The binder covers a patch of archaeal 30S ribosomal protein S8, a component of the small ribosomal subunit. The patch runs from the start of a target helix, across a hydrophobic stretch flanked by arginines, to a proline-bearing turn between two strands. The binder, a 63-residue helical miniprotein, meets it with its first and third helices.

Target sequence: MDILSDALNIIRVHKNAGKSECRVHSNKITGEVLKIMQREGYIGQFEQVTEGPSVYFVVKDIGPINDCGTIKPRAPLKAVDVSKAEEQYLPSKDFGVLIITTPKGIVTNKEIKDLKSGGRLVAFIY

Starting binder: SSYHEEVFAMFFPDLPREDVEALARRADRLAREDPAELIRVWNEIDAAYDAGDYERLREIGAQ

Co-folded model of the target and the binder:
């Protein structure tokens, strides 16, 4: 089971059902993705909650998300290929975000242009 | 678990846990001590995995 994939699916399903809140399993990658989603206006606040052996994020105020999900296979992404990935996964190059893992952390398609490293394409939100 | 451990576990599902952990420990150390080298080593890890060179991955993690 892929925690990030499940988390994005839960958020998408809750948004489509008109719900404003959901719970997703916690890990560091999912937490970093939620920070980006909050920063970009897709969700409101989220907080980590422990319930017995399980740790969750409680996501509040699910915002204007049309679709989100993980991208598989998780292929390497060079800076020169970012525009092609935007065309493939986003409705237009200025609408939505791509989530990319790098050695320095999780970044978006706009942030990767300023990095000297490569990364792997992981998810989309729009 | 660390950011790098989670990333490598996600990217390298066929790799034994101890090998994932060794790679993550080296990446975590480099992130603290030599971020430029981290970029080089990360690219080397990616290339080795894509080539199926699991012996090379163990060598990288042992350093």
């Amino acid at each position: 089971m892929d925690i990030l994939s499940d988390a994005l699916n839960i958020i998408r399903v809750h948004k489509n059902a008109g719900k404003s809140e959901c719970r997703v399993h916690s890990n560091k990658i999912t937490g970093e993705v939620l920070k980006i989603m909050q920063r970009e206006g897709y969700i409101g606040q989220f907080e980590q909650v422990t319930e017995g052996p399980s740790v969750y994020f409680v996501v509040k105020d699910i915002g204007p998300i049309n679709d989100c999900g993980t991208i598989k296979p998780r292929a390497p992404l060079k800076a020169v290929d970012v525009s092609k990935a935007e065309e493939q996964y986003l409705p237009s190059k200025d609408f939505g975000v791509l989530i990319i893992t790098t050695p320095k952390g999780i970044v978006t398609n706009k942030e990767i242009k300023d990095l000297k490293s490569g990364g792997r394409l992981v998810a989309f939100i729009y | 678990s660390s950011y790098h451990e989670e990333v490598f576990a996600m990217f390298f599902p066929d790799l034994p846990r101890e090998d994932v952990e060794a790679l993550a420990r080296r990446a975590d150390r480099l992130a603290r001590e030599d971020p430029a080298e981290l970029i080089r080593v990360w690219n080397e890890i990616d290339a080795a995995y894509d080539a199926g060179d699991y012996e090379r991955l163990r060598e990288i993690g042992a350093q």

Every structure and outcome here is computed, with each effect resting on a prediction of the interface and none on measurement. Each design is compared with the baseline, the best binder so far. Substitutions are always in the binder, and the residues they touch belong to the target.

## Design 1: positions 4 and 11

Histidine 4 to phenylalanine comes with phenylalanine 11 to serine. In the first helix, His4 hydrogen-bonds to the backbone of target Pro103, while Phe11 lies against Arg74, Thr101, Arg120 and Val122.

Versus the start, this variant is predicted to be the stronger binder, and it becomes the baseline. Phe4 rests on Pro103, and Ser11 only grazes the arginines. Aromatic rings suit proline, which may help, although the two effects cannot be separated.

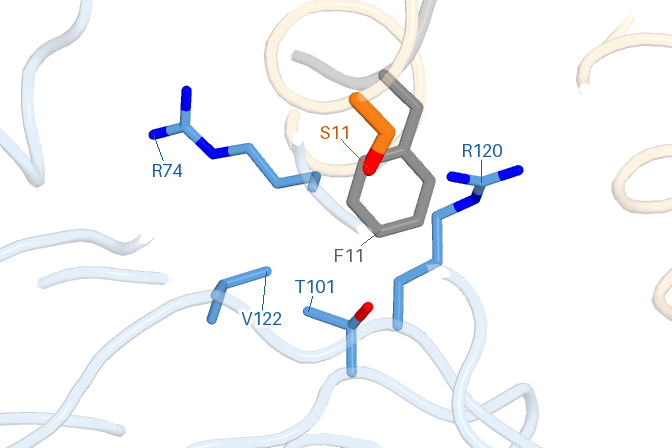
Phenylalanine 11 to serine near target Arg74, Thr101, Arg120 and Val122, with the old side chain gray, the new orange and target residues blue. Only one of the repeated predictions is pictured each time, with dashes for its possible hydrogen bonds; the text counts only contacts that most of the models share.

## Design 2: positions 4, 6, 7 and 10

The substitutions are phenylalanine 4 to valine, glutamate 6 to aspartate, valine 7 to alanine and methionine 10 to arginine. Phe4 covers target Pro103, Glu6 hydrogen-bonds to Asn27 and the backbone of Lys28 and Ile29, and Val7 touches Ile29 and Thr101. Met10 sits among Asp2, Leu4, Ile29, Arg74 and Val122.

The predicted outcome is a large loss of affinity. No reliable arrangement emerges, but shrinking three side chains while putting a positive charge beside Arg74 plausibly undermines the helix's fit.

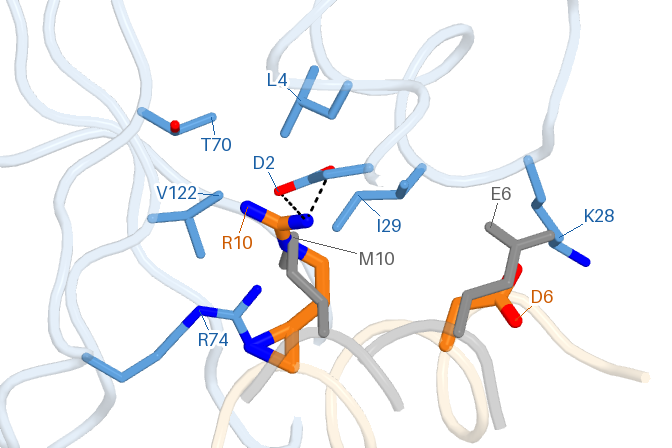
Methionine 10 to arginine and glutamate 6 to aspartate, with target Leu4, Lys28, Ile29 and Arg74.

## Design 3: positions 2 and 6

Serine 2 to tyrosine accompanies glutamate 6 to serine. Ser2 brushes target Lys28, and Glu6 bonds to the start of the same helix.

The pair leaves the modelled hold much looser. Tyr2 leans on Lys28, while Ser6 keeps only a contact with Ile29. A helix's exposed backbone amides favor a carboxylate, and serine probably offers too little in its place.

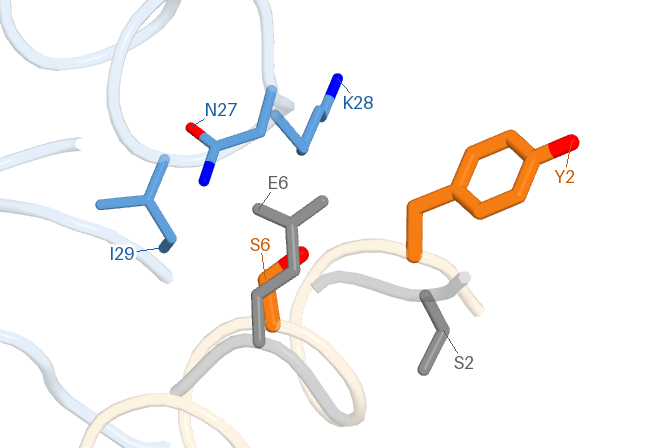
Glutamate 6 to serine and serine 2 to tyrosine, beside target Asn27, Lys28 and Ile29.

## Design 4: positions 3 and 42

Here we have tyrosine 3 to isoleucine and tryptophan 42 to tyrosine. Tyr3 touches target Ile29, Gly105 and Ile106 and hydrogen-bonds to the backbone of Thr102 and Gly105. Trp42, in the third helix, covers Thr101 through Pro103.

The predicted grip loosens. Ile3 touches Lys28 instead, Tyr42 misses Thr101, and binder Phe4 and Leu38 leave Pro103. The missing hydroxyl and smaller ring may both weaken the clasp around the turn.

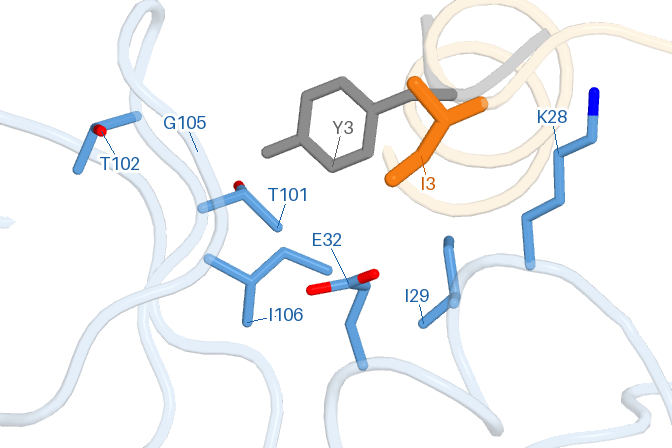
Tyrosine 3 to isoleucine, with target Lys28, Ile29, Thr102, Gly105 and Ile106.

## Design 5: positions 11 and 42

Serine 11 to glutamate joins tryptophan 42 to methionine. Ser11 skims target Arg74 and Arg120, and Trp42 spans Thr101 through Pro103.

This variant is expected to be a far weaker binder. Glu11 gains a salt bridge to Arg120, but Met42 reaches only Pro103. An exposed ion pair may be poor compensation for a broad ring.

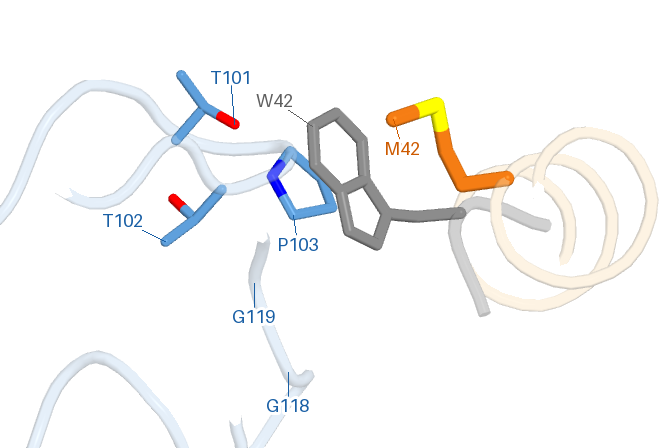
Tryptophan 42 to methionine, near target Thr101, Thr102 and Pro103.

## Design 6: positions 2, 6, 10 and 12

This design combines serine 2 to aspartate, glutamate 6 to tryptophan, methionine 10 to aspartate and phenylalanine 12 to tyrosine. Ser2 and Phe12 graze target Lys28 and Arg120 respectively, Glu6 caps the target helix, and Met10 fills the hydrophobic stretch.

Against the baseline, it is predicted to bind more weakly. Trp6 touches only Ile29. Asp10 pairs with Arg74 but approaches the like charge of target Asp2 and gives up Leu4, Ile29 and Val122, probably a poor exchange.

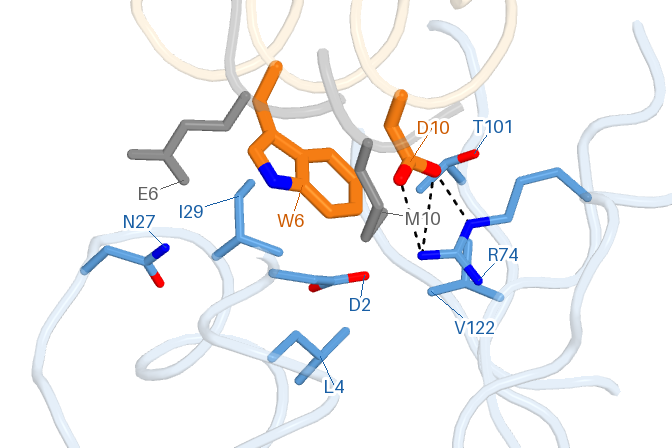
Methionine 10 to aspartate and glutamate 6 to tryptophan, with target Asp2, Leu4, Ile29 and Arg74.

## Design 7: positions 6, 11, 39 and 49

The changes are glutamate 6 to leucine, serine 11 to glycine, isoleucine 39 to valine and tyrosine 49 to isoleucine. Glu6 engages target Asn27 through Ile29, Ile39 touches Ser117, and Ser11 and Tyr49 lie at the fringe of Arg120.

The prediction is a steep loss of affinity. Leu6 touches only Lys28, Val39 meets Pro103, and binder Tyr3 trades its two backbone bonds for one to Ile106. Lost capping and glycine's poor fit in helices could both contribute.

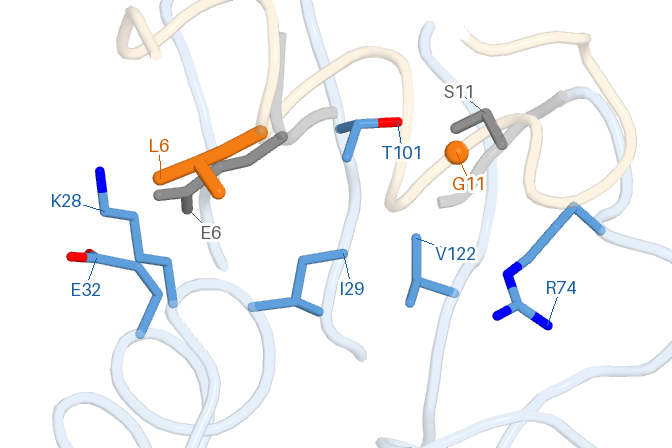
Glutamate 6 to leucine and serine 11 to glycine near target Lys28, Ile29 and Arg74, with the old binder laid onto the new pose.

## Design 8: positions 1, 16, 21 and 46

Serine 1 to aspartate, proline 16 to serine and glutamate 21 to arginine accompany aspartate 46 to methionine. Ser1 makes a backbone hydrogen bond with target Lys28, Pro16 and Glu21 have no lasting contact, and Asp46 forms a salt bridge with Arg120.

The computed hold stays about as it was, and the baseline stands. Met46 lies along Gly118 through Arg120, so packing may replace the ion pair. Binder Tyr3 loses its backbone bonds while Ser11 gains a bond to Thr101, so gains and losses may cancel.

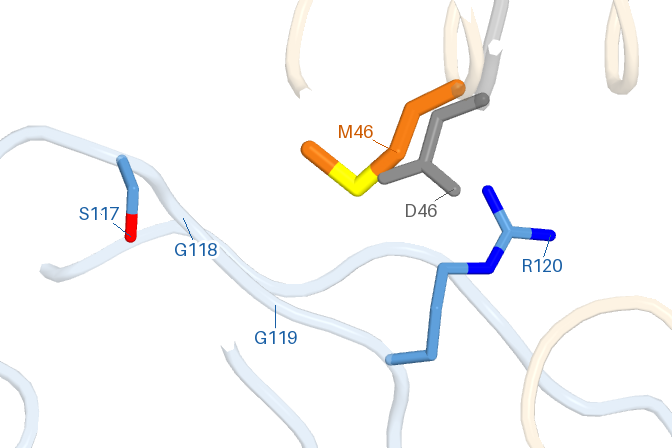
Aspartate 46 to methionine, beside target Ser117, Gly118, Gly119 and Arg120.

## Design 9: positions 3, 6, 12 and 38

Next come tyrosine 3 to phenylalanine, glutamate 6 to aspartate, phenylalanine 12 to histidine and leucine 38 to isoleucine. Tyr3 and Glu6 bond to the target backbone, Phe12 brushes Arg120, and Leu38 touches Pro103.

The modelled grip slackens sharply, and the binder cannot be placed with confidence. Removing a hydroxyl and shortening a carboxylate's reach may disturb two anchors at once.

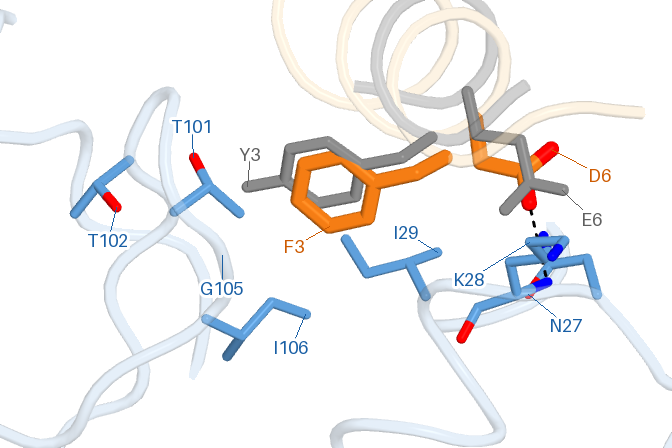
Tyrosine 3 to phenylalanine and glutamate 6 to aspartate, with target Lys28, Ile29, Thr102 and Gly105.

## Design 10: positions 6 and 38

Glutamate 6 to arginine is paired with leucine 38 to isoleucine. Glu6 caps the target helix at Lys28, and Leu38 rests on Pro103.

This variant is predicted to bind far more weakly. Ile38 retains Pro103, whereas Arg6 keeps only Ile29. A positive charge is probably ill suited to a helix start that also carries a lysine.

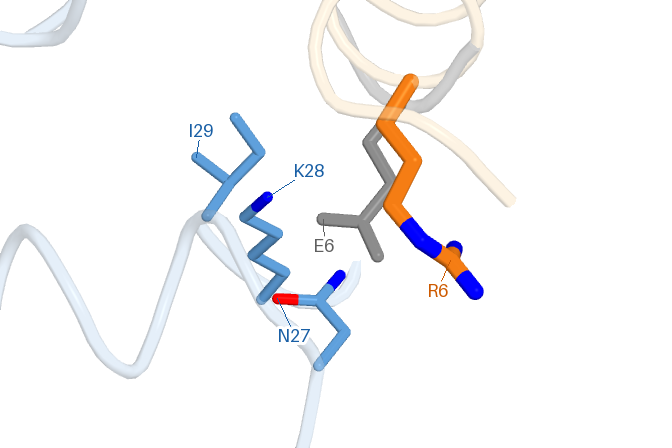
Glutamate 6 to arginine, beside target Asn27, Lys28 and Ile29.

## Design 11: positions 3, 6, 10 and 12

The substitutions are tyrosine 3 to asparagine, glutamate 6 to leucine, methionine 10 to tyrosine and phenylalanine 12 to tyrosine. Tyr3 and Glu6 bond to the target backbone, Met10 reaches Leu4 and Val122, and Phe12 skims Arg120.

Versus the baseline, this is expected to be a much weaker binder. Without a dependable model of the complex, and with three main contacts altered together, no single cause can be assigned.

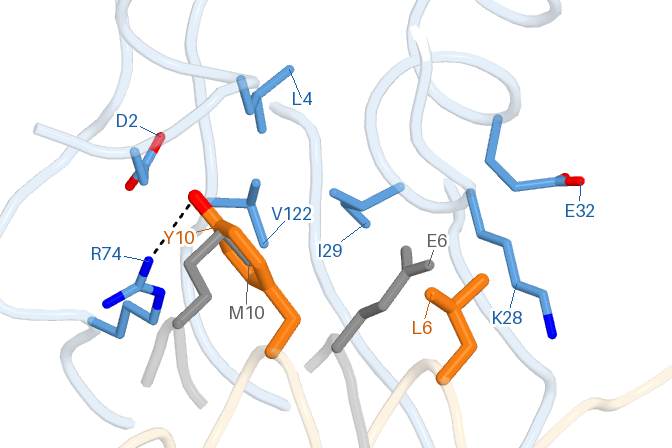
Methionine 10 to tyrosine and glutamate 6 to leucine, with target Leu4, Lys28, Ile29 and Val122.

## Design 12: positions 4, 6, 12 and 50

This design carries phenylalanine 4 to methionine, glutamate 6 to aspartate, phenylalanine 12 to valine and aspartate 50 to serine. Phe4 covers target Pro103, Glu6 engages Asn27 through Ile29, Phe12 grazes Arg120, and Asp50 touches Pro76 and pairs with Arg120.

The predicted result is a large loss of affinity. Met4 still meets Pro103, and Asp6 keeps the backbone bonds but drops the bond to Asn27 and the packing on Lys28. Ser50 loses the salt bridge, which may add to the cost.

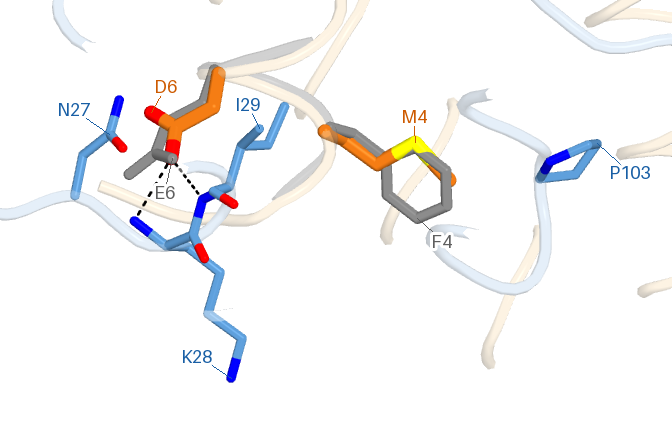
Glutamate 6 to aspartate and phenylalanine 4 to methionine, with target Asn27, Lys28, Ile29 and Pro103.

## Design 13: positions 11 and 46

Serine 11 to leucine comes with aspartate 46 to methionine. Ser11 hardly reaches target Arg74 and Arg120, and Asp46 pairs with Arg120.

The two leave the predicted hold tighter, and both enter the baseline. Leu11 lies against both arginines, and Met46 against Arg120. Arginine's carbon stem offers nonpolar surface, which these side chains probably exploit. Met46 appeared in design 8 without net benefit, hinting at a role for Leu11 without isolating it.

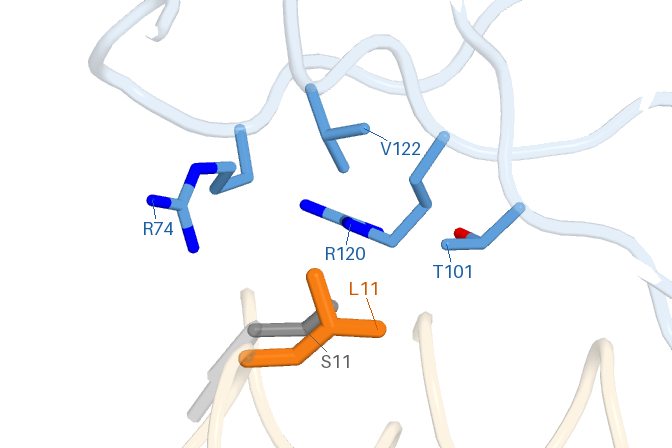
Serine 11 to leucine, among target Arg74, Thr101, Arg120 and Val122.

## Design 14: positions 2 and 11

Serine 2 to tyrosine accompanies leucine 11 to glutamine. Ser2 brushes target Lys28, and Leu11 rests on both arginines.

The computed grip loosens. Gln11 keeps that packing and adds hydrogen bonds to Thr101 and Arg120, while the binder's Ser1 bond to Lys28 and Met10 contact with Ile29 disappear. These contacts do not clearly explain the result.

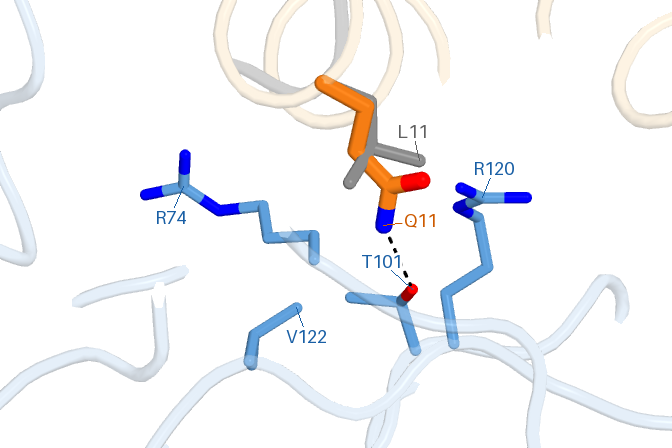
Leucine 11 to glutamine, among target Arg74, Thr101, Arg120 and Val122.

## Design 15: positions 3 and 50

Tyrosine 3 to arginine joins aspartate 50 to threonine. Tyr3 bonds to the backbone of target Thr102 and Gly105, and Asp50 forms a salt bridge with Arg120.

This variant is modelled as a far weaker binder. Arg3 only skirts the turn, and Thr50 offers Arg120 a neutral hydrogen bond. Losing both a seated ring and the remaining ion pair with Arg120 is a likely explanation.

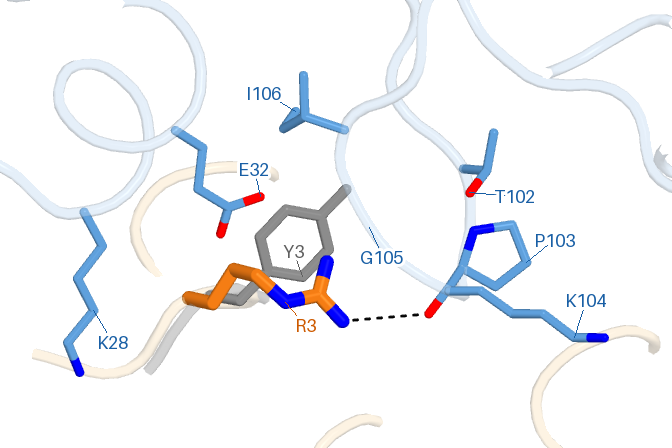
Tyrosine 3 to arginine, near target Lys28, Glu32, Thr102 and Gly105.

## Design 16: positions 4 and 10

Phenylalanine 4 to histidine is combined with methionine 10 to glycine. Phe4 covers target Pro103, and Met10 touches Asp2, Leu4, Ile29, Arg74 and Val122.

Relative to the baseline, weaker binding is predicted. His4 regains its hydrogen bond to Pro103, but Gly10 retains only a backbone bond to Arg74, probably leaving the hydrophobic stretch underfilled.

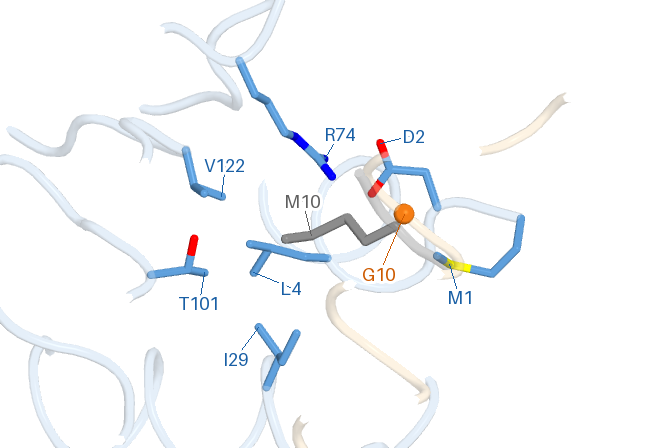
Methionine 10 to glycine, with target Asp2, Leu4, Ile29, Arg74 and Val122.

## Design 17: positions 6, 10, 11 and 39

The changes are glutamate 6 to tyrosine, methionine 10 to phenylalanine, leucine 11 to histidine and isoleucine 39 to valine. Glu6 caps the target helix, Met10 fills the hydrophobic stretch, Leu11 meets the arginines, and Ile39 touches Ser117.

The predicted outcome is a gain of affinity, and all four enter the baseline. Tyr6 lies along Lys28, Ile29 and Glu32, and Phe10 covers Leu4, Ile29, Arg74 and Val122. His11 keeps both arginines and bonds to Thr101, while Val39 meets Pro103. Capping is thus dispensable here, perhaps because the neighboring rings cover the surface well together.

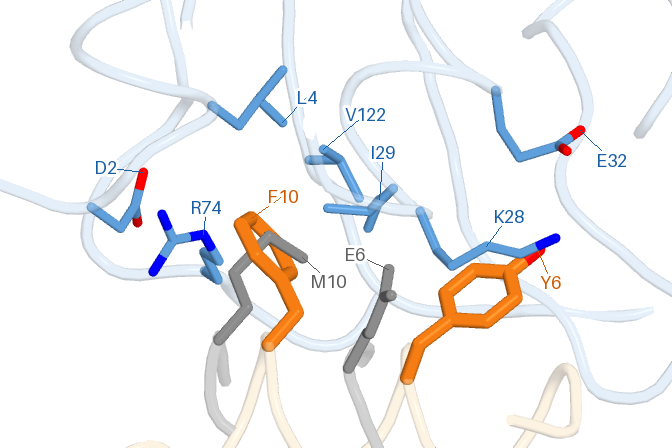
Methionine 10 to phenylalanine and glutamate 6 to tyrosine, with target Leu4, Lys28, Ile29, Glu32 and Val122.

## Design 18: positions 10, 38, 39 and 46

This design has phenylalanine 10 to leucine, leucine 38 to arginine, valine 39 to glutamine and methionine 46 to valine. Phe10 covers the hydrophobic stretch, Leu38 and Val39 touch target Pro103, and Met46 rests on Arg120.

The expected hold is much looser, and no trustworthy placement results. Polar groups beside the proline and smaller side chains elsewhere plausibly erode packing by both helices.

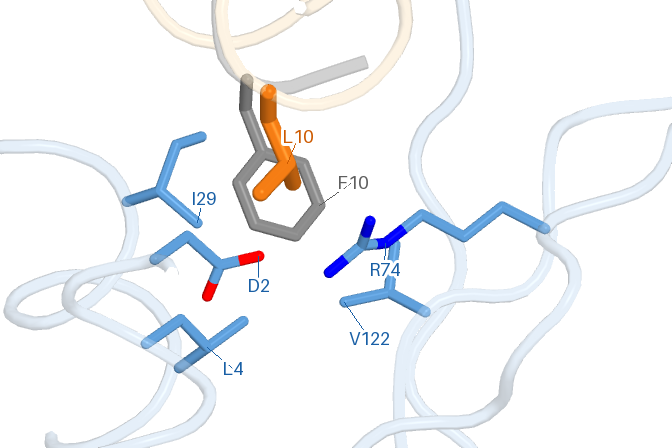
Phenylalanine 10 to leucine, with target Leu4, Ile29, Arg74 and Val122.

## What the target wants

The best binder is design 17, which accumulates the substitutions of designs 1, 13 and 17. Its interface is confidently modelled, and its predicted binding is far stronger than that of the start.

Final binder: SSYFEYVFAFHFPDLPREDVEALARRADRLAREDPAELVRVWNEIMAAYDAGDYERLREIGAQ

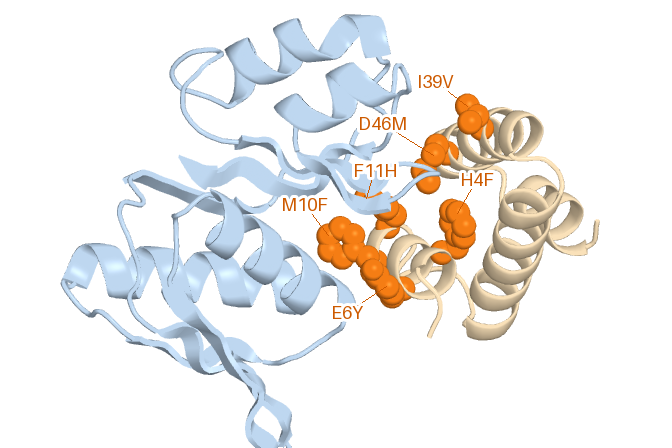
The whole final complex, with the target pale blue, the binder pale orange and side chains that differ from the start as orange spheres.

Since substitutions always come in groups, the advice for each position is an inference. Around the target's Pro103 turn, the predictions favor binder Tyr3 for backbone hydrogen bonds, rings at 4 and 42, and nonpolar side chains at 38 and 39. Position 10 favors a large hydrophobe over target Leu4, Ile29 and Val122. Position 6 takes either a capping glutamate or, alongside Phe10 and His11, a tyrosine lying along the target helix. At the arginines, the predictions favor leucine or histidine at 11, methionine at 46 and an aspartate at 50 to pair with Arg120.

They disfavor replacing Tyr3 or Asp50, shrinking Trp42, putting charge or glycine at 10, and placing short or positive side chains at 6. New salt bridges do not rescue designs that give up packing elsewhere.